The starting design was a 118-residue nanobody (VHH), modelled against a patch of helices and loops on a bacterial DNA alkylation repair enzyme.

Target sequence: MKDRVSLDMNWRVQEILAKAFDTFCKEQGYEKSLPVIREWLDSDNANVVRAVTEGLRIWTSRPFFKENPCLAIEWLSRHRGHESEYVRKSVGNALKDISKKHKESVAEELKKWDLSDPLVLFTYKYASKHPDKDIKKQ

Starting binder sequence: QVQLQESGGGLVQAGGSLRLSCAASGYISGITDMGWYRQAPGKEREFVAAILSSGSTLYADSVKGRFTISRDNAKNTVYLQMNSLKPEDTAVYYCAARPRHEPDNGYWGQGTQVTVSS

This is the structural model for those sequences.
């Protein structure tokens, strides 16, 4: 299993990419950035998708997404069964964070999920965790 | 407009083998994960196996080592080789396809019966 070495290098790339994309969207404005956000979210590259899902995790506290949380929830939910474990963790954690202020909207979305799919179940577990039970990196 | 057609089900003695096929007609733009689920009478549908767009495979614990999923992309067909069958494997087996970008618009076949007698 060589995935753990690849994961370490992948984490560094993901963090740099996520920060750069967040800065770009924040400076341009989220509404003007919607076309590029959608393009990245549709990417075949898991790191590119994860940069968006990490951004959506916090953008619901910022202009535009604060007033449009269901768009963020919908876009995150599309990747609930993504083959990348990192994307699925990001999606789940993002939905959990969004549920702090949008509990009912996230709960309604989670009710639609087919939990017989093991990839979706994985993401669901992250999305439904109690906030004080999250595993945080130091 | 994707249609999934299963075949290969039937009656088999415990310890025997069957090979299920699922042919997809029509085409979904983008990459699609494909897999098998099963439902026994009076029970909820459960996951059996999947082959992802990357070629990676997943299996339920109850079938690992006995079942093998594979795909022939040229024929748009997914196979489930089922060895060492047990009476507990008796169920209707459904093929499923899930487009990566439209997971709510998944496709299901009509199912094929597998019956394993003791």
């Amino acid at each position: 299993m060589k995935d753990r070495v690849s994961l370490d290098m992948n984490w560094r790339v993901q963090e740099i990419l996520a920060k750069a994309f967040d800065t770009f969207c924040k400076e341009q404005g989220y509404e003007k950035s919607l076309p590029v956000i959608r393009e990245w979210l549709d990417s075949d590259n898991a790191n590119v998708v994860r940069a968006v899902t990490e951004g959506l995790r916090i953008w619901t506290s910022r202009p535009f997404f604060k007033e449009n949380p269901c768009l963020a929830i919908e876009w995150l939910s599309r990747h609930r069964g993504h083959e990348s474990e990192y994307v699925r963790k990001s999606v789940g954690n993002a939905l959990k964070d969004i549920s702090k202020k949008h509990k009912e909207s996230v709960a309604e979305e989670l009710k639609k999920w087919d939990l017989s799919d093991p990839l979706v179940l994985f993401t669901y577990k992250y999305a439904s965790k109690h906030p004080d039970k999250d595993i945080k990196k130091q | 407009q994707v249609q999934l057609q299963e075949s290969g089900g039937g009656l088999v003695q415990a310890g025997g083998s069957l090979r299920l096929s699922c042919a997809a007609s029509g085409y979904i733009s983008g990459i699609t994960d494909m897999g098998w689920y099963r439902q026994a009478p009076g029970k909820e549908r459960e996951f059996v196996a999947a082959i992802l767009s990357s070629g990676s495979t997943l299996y339920a614990d109850s079938v690992k080592g006995r079942f093998t999923i594979s795909r022939d992309n040229a024929k748009n067909t997914v196979y489930l080789q089922m060895n060492s069958l047990k009476p507990e494997d008796t169920a209707v087996y459904y093929c499923a396809a899930r487009p990566r970008h439209e997971p709510d618009n998944g496709y299901w076949g009509q199912g094929t019966q597998v019956t394993v007698s003791s």

All structures and effects on binding described here were computed, and none was measured at the bench. Residues are numbered sequentially along each chain, with no antibody numbering scheme.

The binder's CDR3 met a highly charged surface. Its R98 formed a salt bridge with target D117 and a hydrogen bond to the backbone of target G81, while R100 paired with target D44. Binder D104 paired with target R80, although it also lay near the like charge of target E109. Binder H101 rested against target D42, and P103 against target R78 and R80.

In CDR2, S53 and S54 hydrogen-bonded to target E83, L52 touched target E83 and L119, and L58 also leaned on L119. CDR1 placed the acidic D33 close to that same glutamate. From the framework, Y37 met target S116, F47 covered target P118, and R45 formed a salt bridge with target D114. This design was the first baseline, the running best against which each candidate was compared.

Candidate 1 combined L52->K in CDR2 with H101->N in CDR3. After these substitutions, the binder was predicted to bind far more loosely. The leucine had lain against target E83 and L119, and the histidine against target D42, but the variant could not be placed reliably. A lysine might have paired with E83, yet it would also have brought a charge beside the nonpolar L119. The effects of the two substitutions could not be separated.

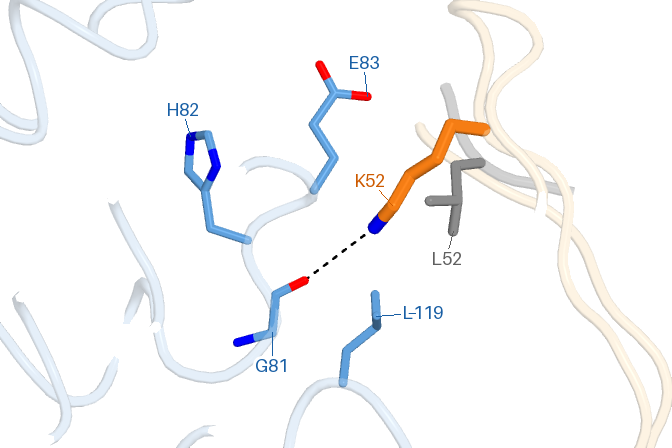
Binder L52->K near target G81, H82, E83 and L119, with the old side chain in gray, the new one in orange and target residues in blue. Each close-up shows one of several predicted models, with close polar atoms joined by dashes; some don't hold up in repeat predictions, and the text doesn't count them.

Candidate 2 carried S53->I in CDR2 and D104->Y in CDR3. This form was predicted to grip the target much less tightly, and it gave no dependable pose. Isoleucine lacks the hydroxyl that serine had offered target E83, and tyrosine lacks the charge that had paired with target R80. Either loss could have contributed.

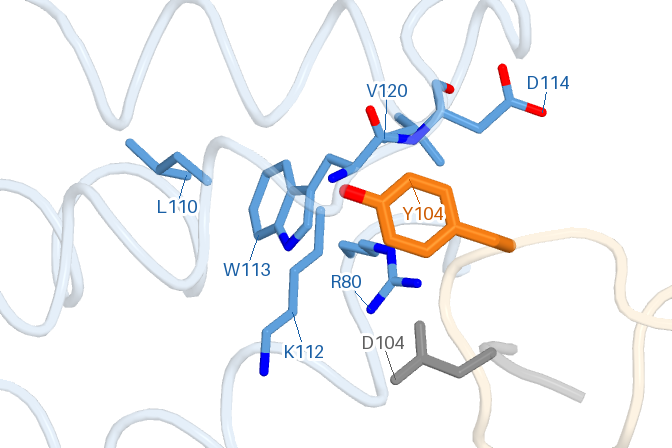
Binder D104->Y, laid onto the baseline pose, among target R80, W113, D114 and V120.

Candidate 3, L52->W with D104->Q, was computed to be a strongly affinity-reducing change. Its position on the target was uncertain. Tryptophan may have been too bulky for the leucine's place beside target E83 and L119, while glutamine, though still polar, could not reproduce the salt bridge to target R80.

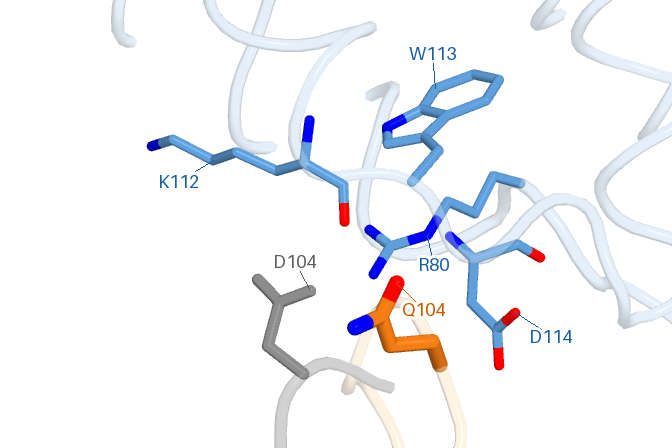
Binder D104->Q, overlaid on the baseline pose, beside target R80, K112, W113 and D114.

Candidate 4 paired L58->V in CDR2 with D104->Y. With both in place, the binder was expected to bind far more loosely, and no convincing complex emerged. The shorter valine may have fallen short of target L119, and the charge facing target R80 was again gone. Position 104 had not been changed alone, so its share of these losses remained an inference.

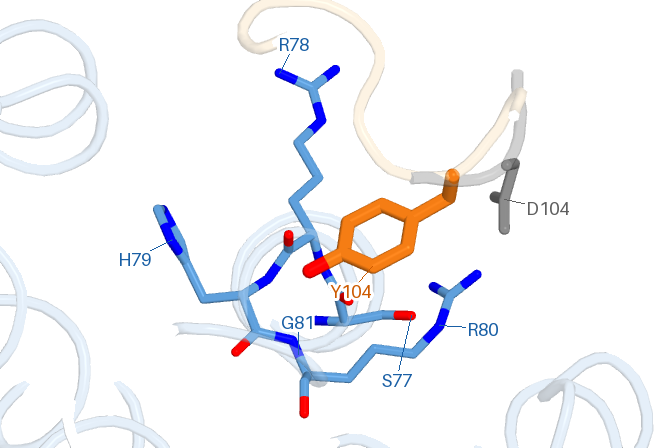
Binder D104->Y, superimposed on the baseline pose, with target residues S77 through G81.

Candidate 5 made the single CDR3 substitution R100->H. The histidine form gripped the target much less tightly in the prediction. Arginine had reached target D44 with a long, positively charged side chain, whereas histidine is shorter and mostly neutral. The loss of reach and charge may have mattered, but without a trustworthy pose, an effect on the shape of the loop was equally possible.

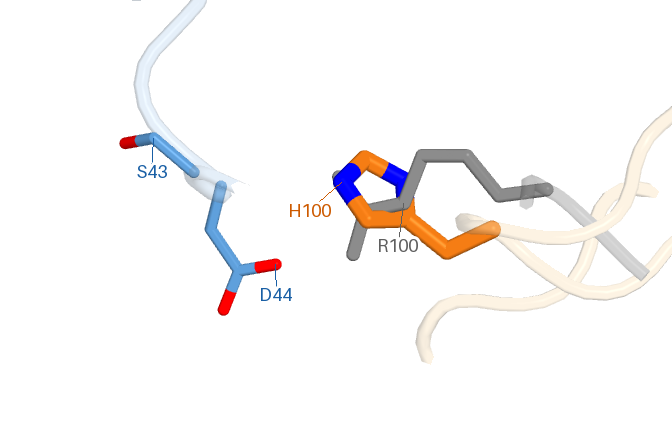
Binder R100->H beside target S43 and D44.

Candidate 6 changed the neighbouring residue, H101->Y. For the modelled complex, this sharply reduced affinity. Histidine had fitted against target D42, and the tyrosine variant found no well-defined position. The larger ring may have suited that acidic edge poorly, though there were no new contacts to confirm it.

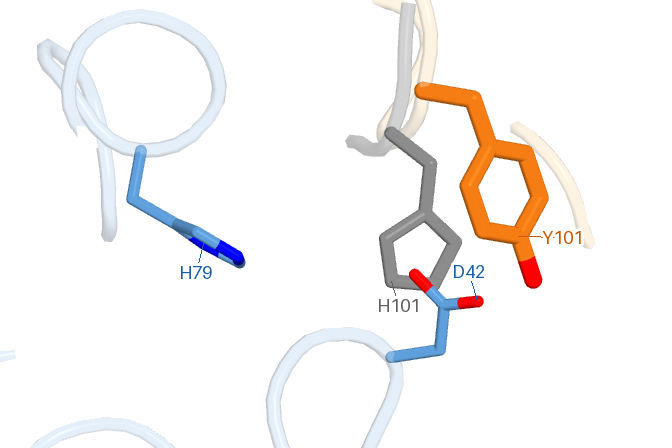
Binder H101->Y beside target D42 and H79.

Candidate 7 introduced L58->F and H101->D, after which the binder was predicted to bind far more loosely. Its placement was again unresolved. Phenylalanine kept a nonpolar side chain available for target L119, but aspartate put a negative charge where histidine had touched target D42. Repulsion was a plausible cause, although the pair could not show whether phenylalanine was tolerated. The starting design remained the baseline.

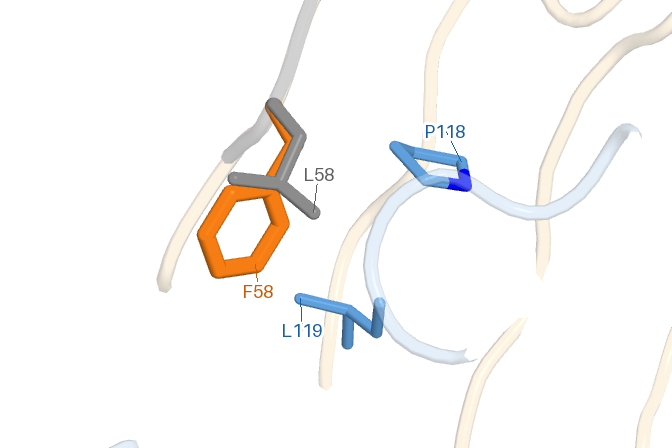
Binder L58->F, laid onto the baseline pose, near target P118 and L119.

Candidate 8 combined L58->Y in CDR2 with N105->F in CDR3. This form was predicted to grip the target more tightly. Where the leucine had touched only target L119, tyrosine lay across both P118 and L119. Binder N105 had made no consistent contact, whereas phenylalanine settled against target D117. Both rings appeared to widen the contact surface, and neither could be credited alone.

Other contacts rearranged. Binder H101 left target D42 and hydrogen-bonded to target D44, binder R100 lost its salt bridge to D44, and binder S54 lost a hydrogen bond to target E83. Those lost contacts were evidently dispensable in this setting. Both substitutions were carried into the new baseline.

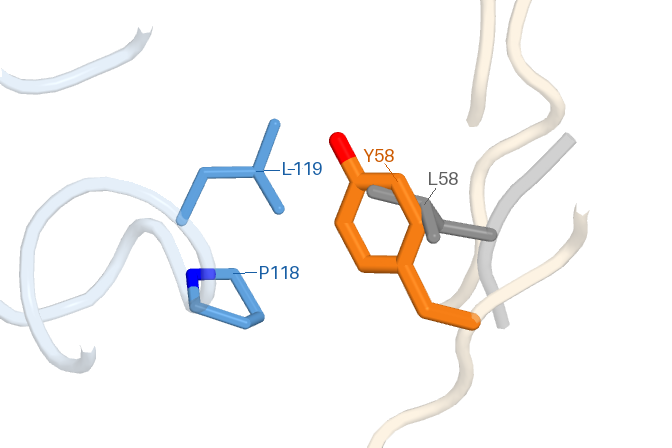
Binder L58->Y with target P118 and L119.

Candidate 9, S56->T in CDR2 with D104->E, was computed to reduce affinity greatly. Binder S56 had no regular partner on the target, and D104 had paired with target R80 while lying near target D117. Both substitutions were chemically conservative, yet the variant could not be positioned with confidence. The contacts did not explain a loss this large.

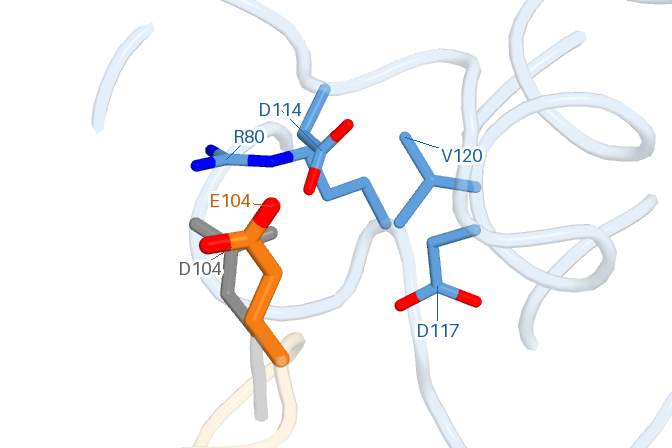
Binder D104->E, overlaid on the baseline pose, among target R80, D114, D117 and V120.

Candidate 10 altered CDR3 with R98->S and P103->Y. After these changes, the binder was expected to bind much more loosely, and it had no reliable pose. In the baseline, R98 paired with target D117 and touched target L119, while P103 rested on target R80. Serine offered neither the charge nor the length of arginine, and removing the proline may also have loosened the loop.

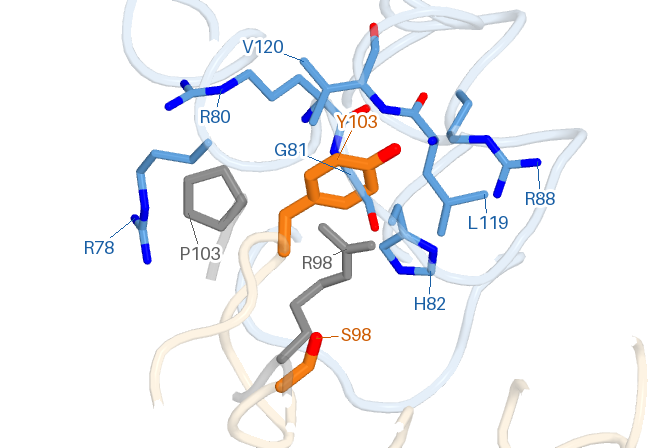
Binder R98->S and P103->Y, superimposed on the baseline pose, near target R78, R80, G81 and L119.

Candidate 11 carried L52->M and Y58->P, both in CDR2. This form held the target far less tightly in the prediction. Methionine kept the leucine's contact with target E83 and added L119, while proline retained target L119 but gave up P118. The binder shifted, losing the salt bridge from R98 to target D117 and the hydrogen bond from H101 to target D44. Binder D104 moved away from the like charge of D117, but that apparently did not compensate. Proline, with no aromatic ring or backbone NH, may have disturbed both packing and local structure, though it was not tested alone.

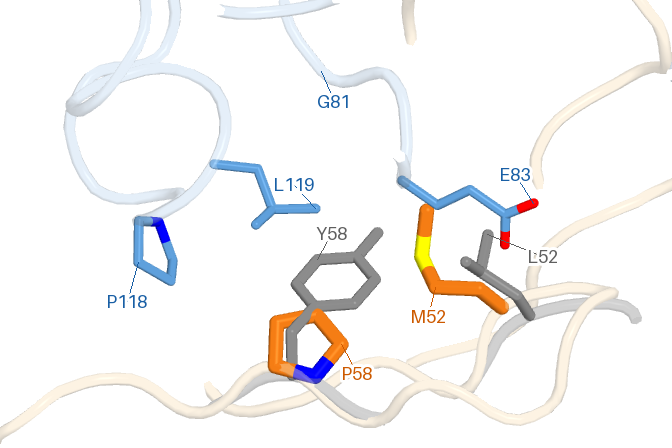
Binder L52->M and Y58->P near target G81, E83, P118 and L119, with the baseline binder laid onto the candidate's pose.

Candidate 12 made the single CDR1 substitution D33->T. For the modelled complex, this was a strongly affinity-enhancing change. The aspartate had only grazed target L119 in the baseline, and in the starting design it had sat near the like charge of target E83. Threonine engaged E83 through both side-chain and backbone hydrogen bonds. The likely explanation was that a small, neutral donor suited this glutamate much better than another acid did.

Elsewhere, binder S53 gained a backbone hydrogen bond to target E83, and Y37 gained a hydrogen bond to target S116. Binder R100 recovered its salt bridge to target D44 as H101 released that residue. T33 joined Y58 and F105 in the baseline.

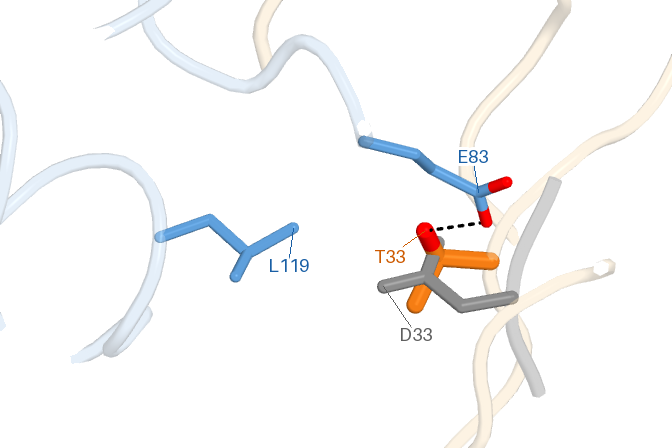
Binder D33->T with target E83 and L119.

Candidate 13 tested R98->N alone. After this substitution, the binder was predicted to bind far more loosely, with no settled position on the target. Arginine had lain against target G81, hydrogen-bonded to its backbone and formed a salt bridge with target D117. Asparagine can donate hydrogen bonds, but it is uncharged and was probably too short to span those partners.

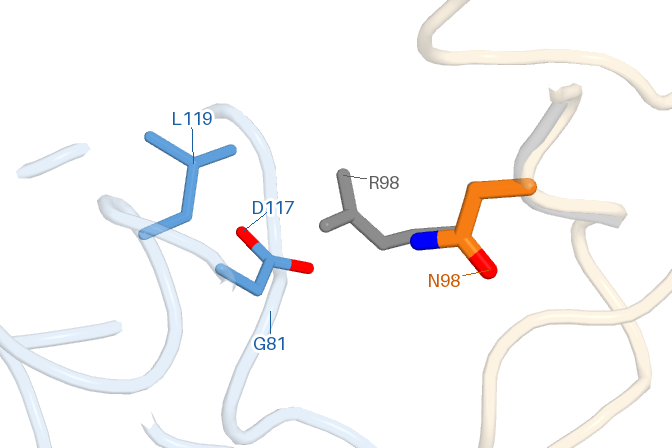
Binder R98->N, laid onto the baseline pose, near target G81, D117 and L119.

Candidate 14 combined R98->L with P103->T. This form was expected to grip the target much less tightly. The binder adopted a different pose, in which L98 lay against target V13 and N47 and made a backbone hydrogen bond to target N45, in place of the arginine's contacts with G81 and D117. Binder P103 had rested on target R78 and R80, whereas threonine only brushed target N47 and Y86. These new contacts probably reflected the loss of the original CDR3 anchoring.

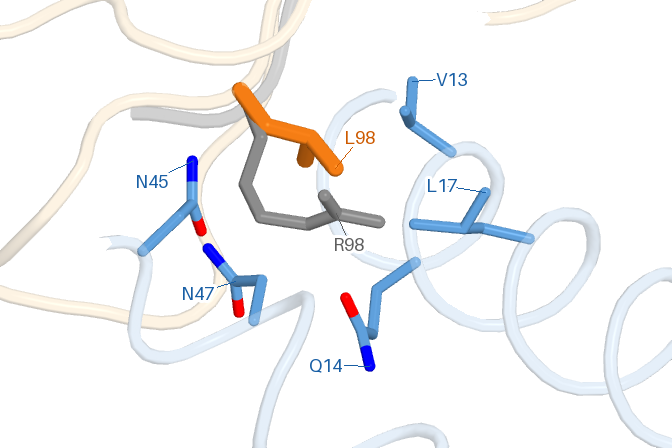
Binder R98->L near target V13, N45 and N47, with the baseline binder laid onto the candidate's pose.

Candidate 15, T33->Y with S53->H, was computed to lower affinity by a large margin. Both original side chains had hydrogen-bonded to target E83. Tyrosine instead hydrogen-bonded to target D117 and lay against D117 and L119, while histidine found no lasting partner. Binder T32 picked up a hydrogen bond to E83, F47 and R100 gained packing against target S116 and D44 respectively, and H101 left target D42. The result suggested that small hydroxyl residues around E83 were worth more than these scattered replacements.

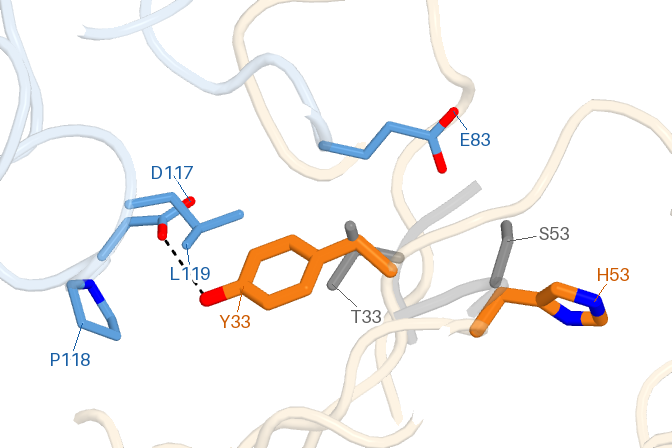
Binder T33->Y and S53->H with target E83, D117, P118 and L119.

Candidate 16 introduced I28->T in CDR1 and D104->E, after which the binder was predicted to bind about as before. Position 28 made no consistent contact in either form. Glutamate kept the salt bridge to target R80, packed against R80 and D114, and hydrogen-bonded to the backbone of target D114. It also approached the negative charge of D114, and binder R98 lost its packing on target G81, so gains and costs may have cancelled. The same substitution had appeared in candidate 9, which suggested that the loss there involved S56->T or the earlier background. The baseline was kept.

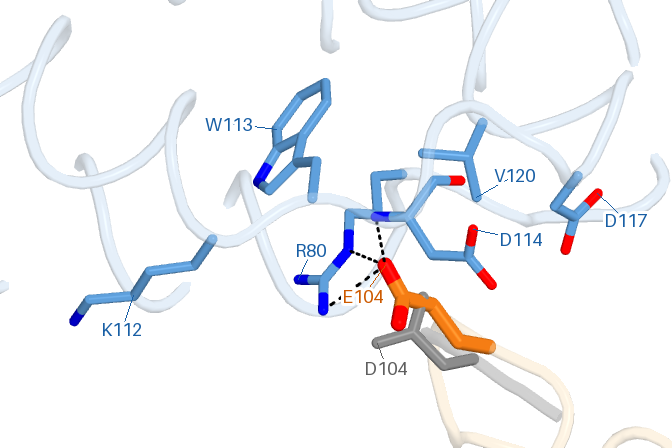
Binder D104->E among target R80, D114, D117 and V120.

Candidate 17 carried E102->R and D104->T in CDR3. This form was predicted to grip the target less tightly. Binder position 102 only skimmed target R78 with either side chain. Threonine at 104 lost the salt bridge to target R80 and made only glancing contact with target R80, D117 and V120. The missing charge pair was the more visible explanation, although a new arginine near R78 could also have been unfavorable. Neither substitution was kept.

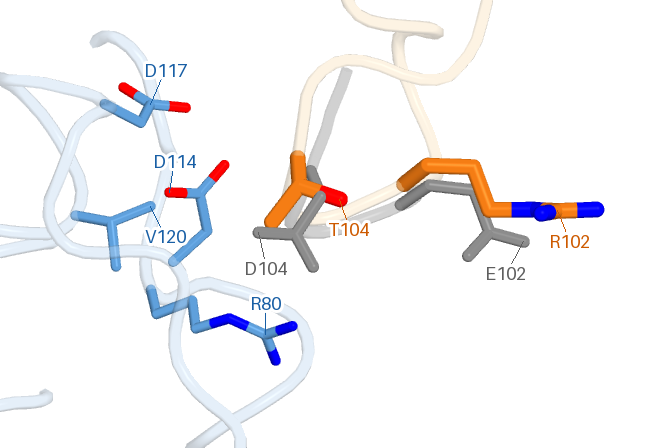
Binder E102->R and D104->T, shown with target R80, D114, D117 and V120.

The best design overall was candidate 12, which carried D33->T, L58->Y and N105->F and was predicted to bind far more tightly than the starting design, with a confidently modelled interface.

Final binder sequence: QVQLQESGGGLVQAGGSLRLSCAASGYISGITTMGWYRQAPGKEREFVAAILSSGSTYYADSVKGRFTISRDNAKNTVYLQMNSLKPEDTAVYYCAARPRHEPDFGYWGQGTQVTVSS

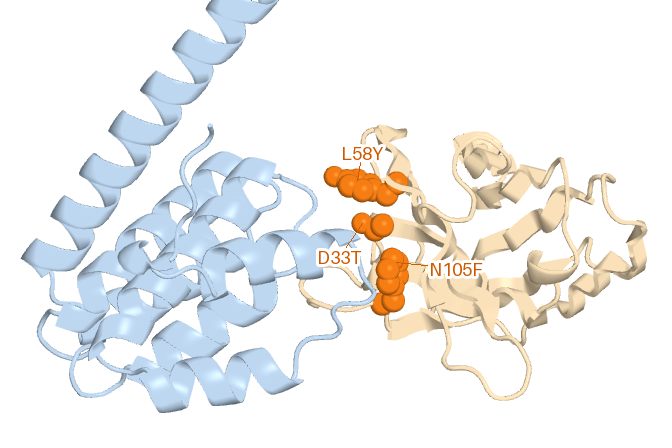
The whole final complex, with the target in pale blue, the binder in pale orange and the side chains that differ from the start as orange spheres.

Taken together, the predictions favored small, neutral hydrogen-bond donors around target E83, supplied by binder T33 and S53, with T32 and L52 packed alongside. Threonine at 33 was the only gain traced to a single substitution. In CDR3 they favored arginine at 98 to span target G81 and D117, arginine at 100 facing target D44, and histidine at 101 beside target D42, each supported by a substitution tested alone. Paired changes pointed less directly to an acid at 104 for target R80, with either aspartate or glutamate serving in the final background, and to proline at 103 against target R78 and R80. Aromatic residues at 58 and 105 were favored as a pair, covering target P118, L119 and D117, next to the binder's framework contacts from Y37 and F47.

The predictions argued against an acid at binder position 33, against shorter, neutral replacements for the arginines at 98 and 100, and against tyrosine at 101. With the caution due to paired substitutions, they also disfavored bulky rings at 33, 52 and 53, lysine at 52, proline at 58, an acid at 101, and removal of the negative charge at 104.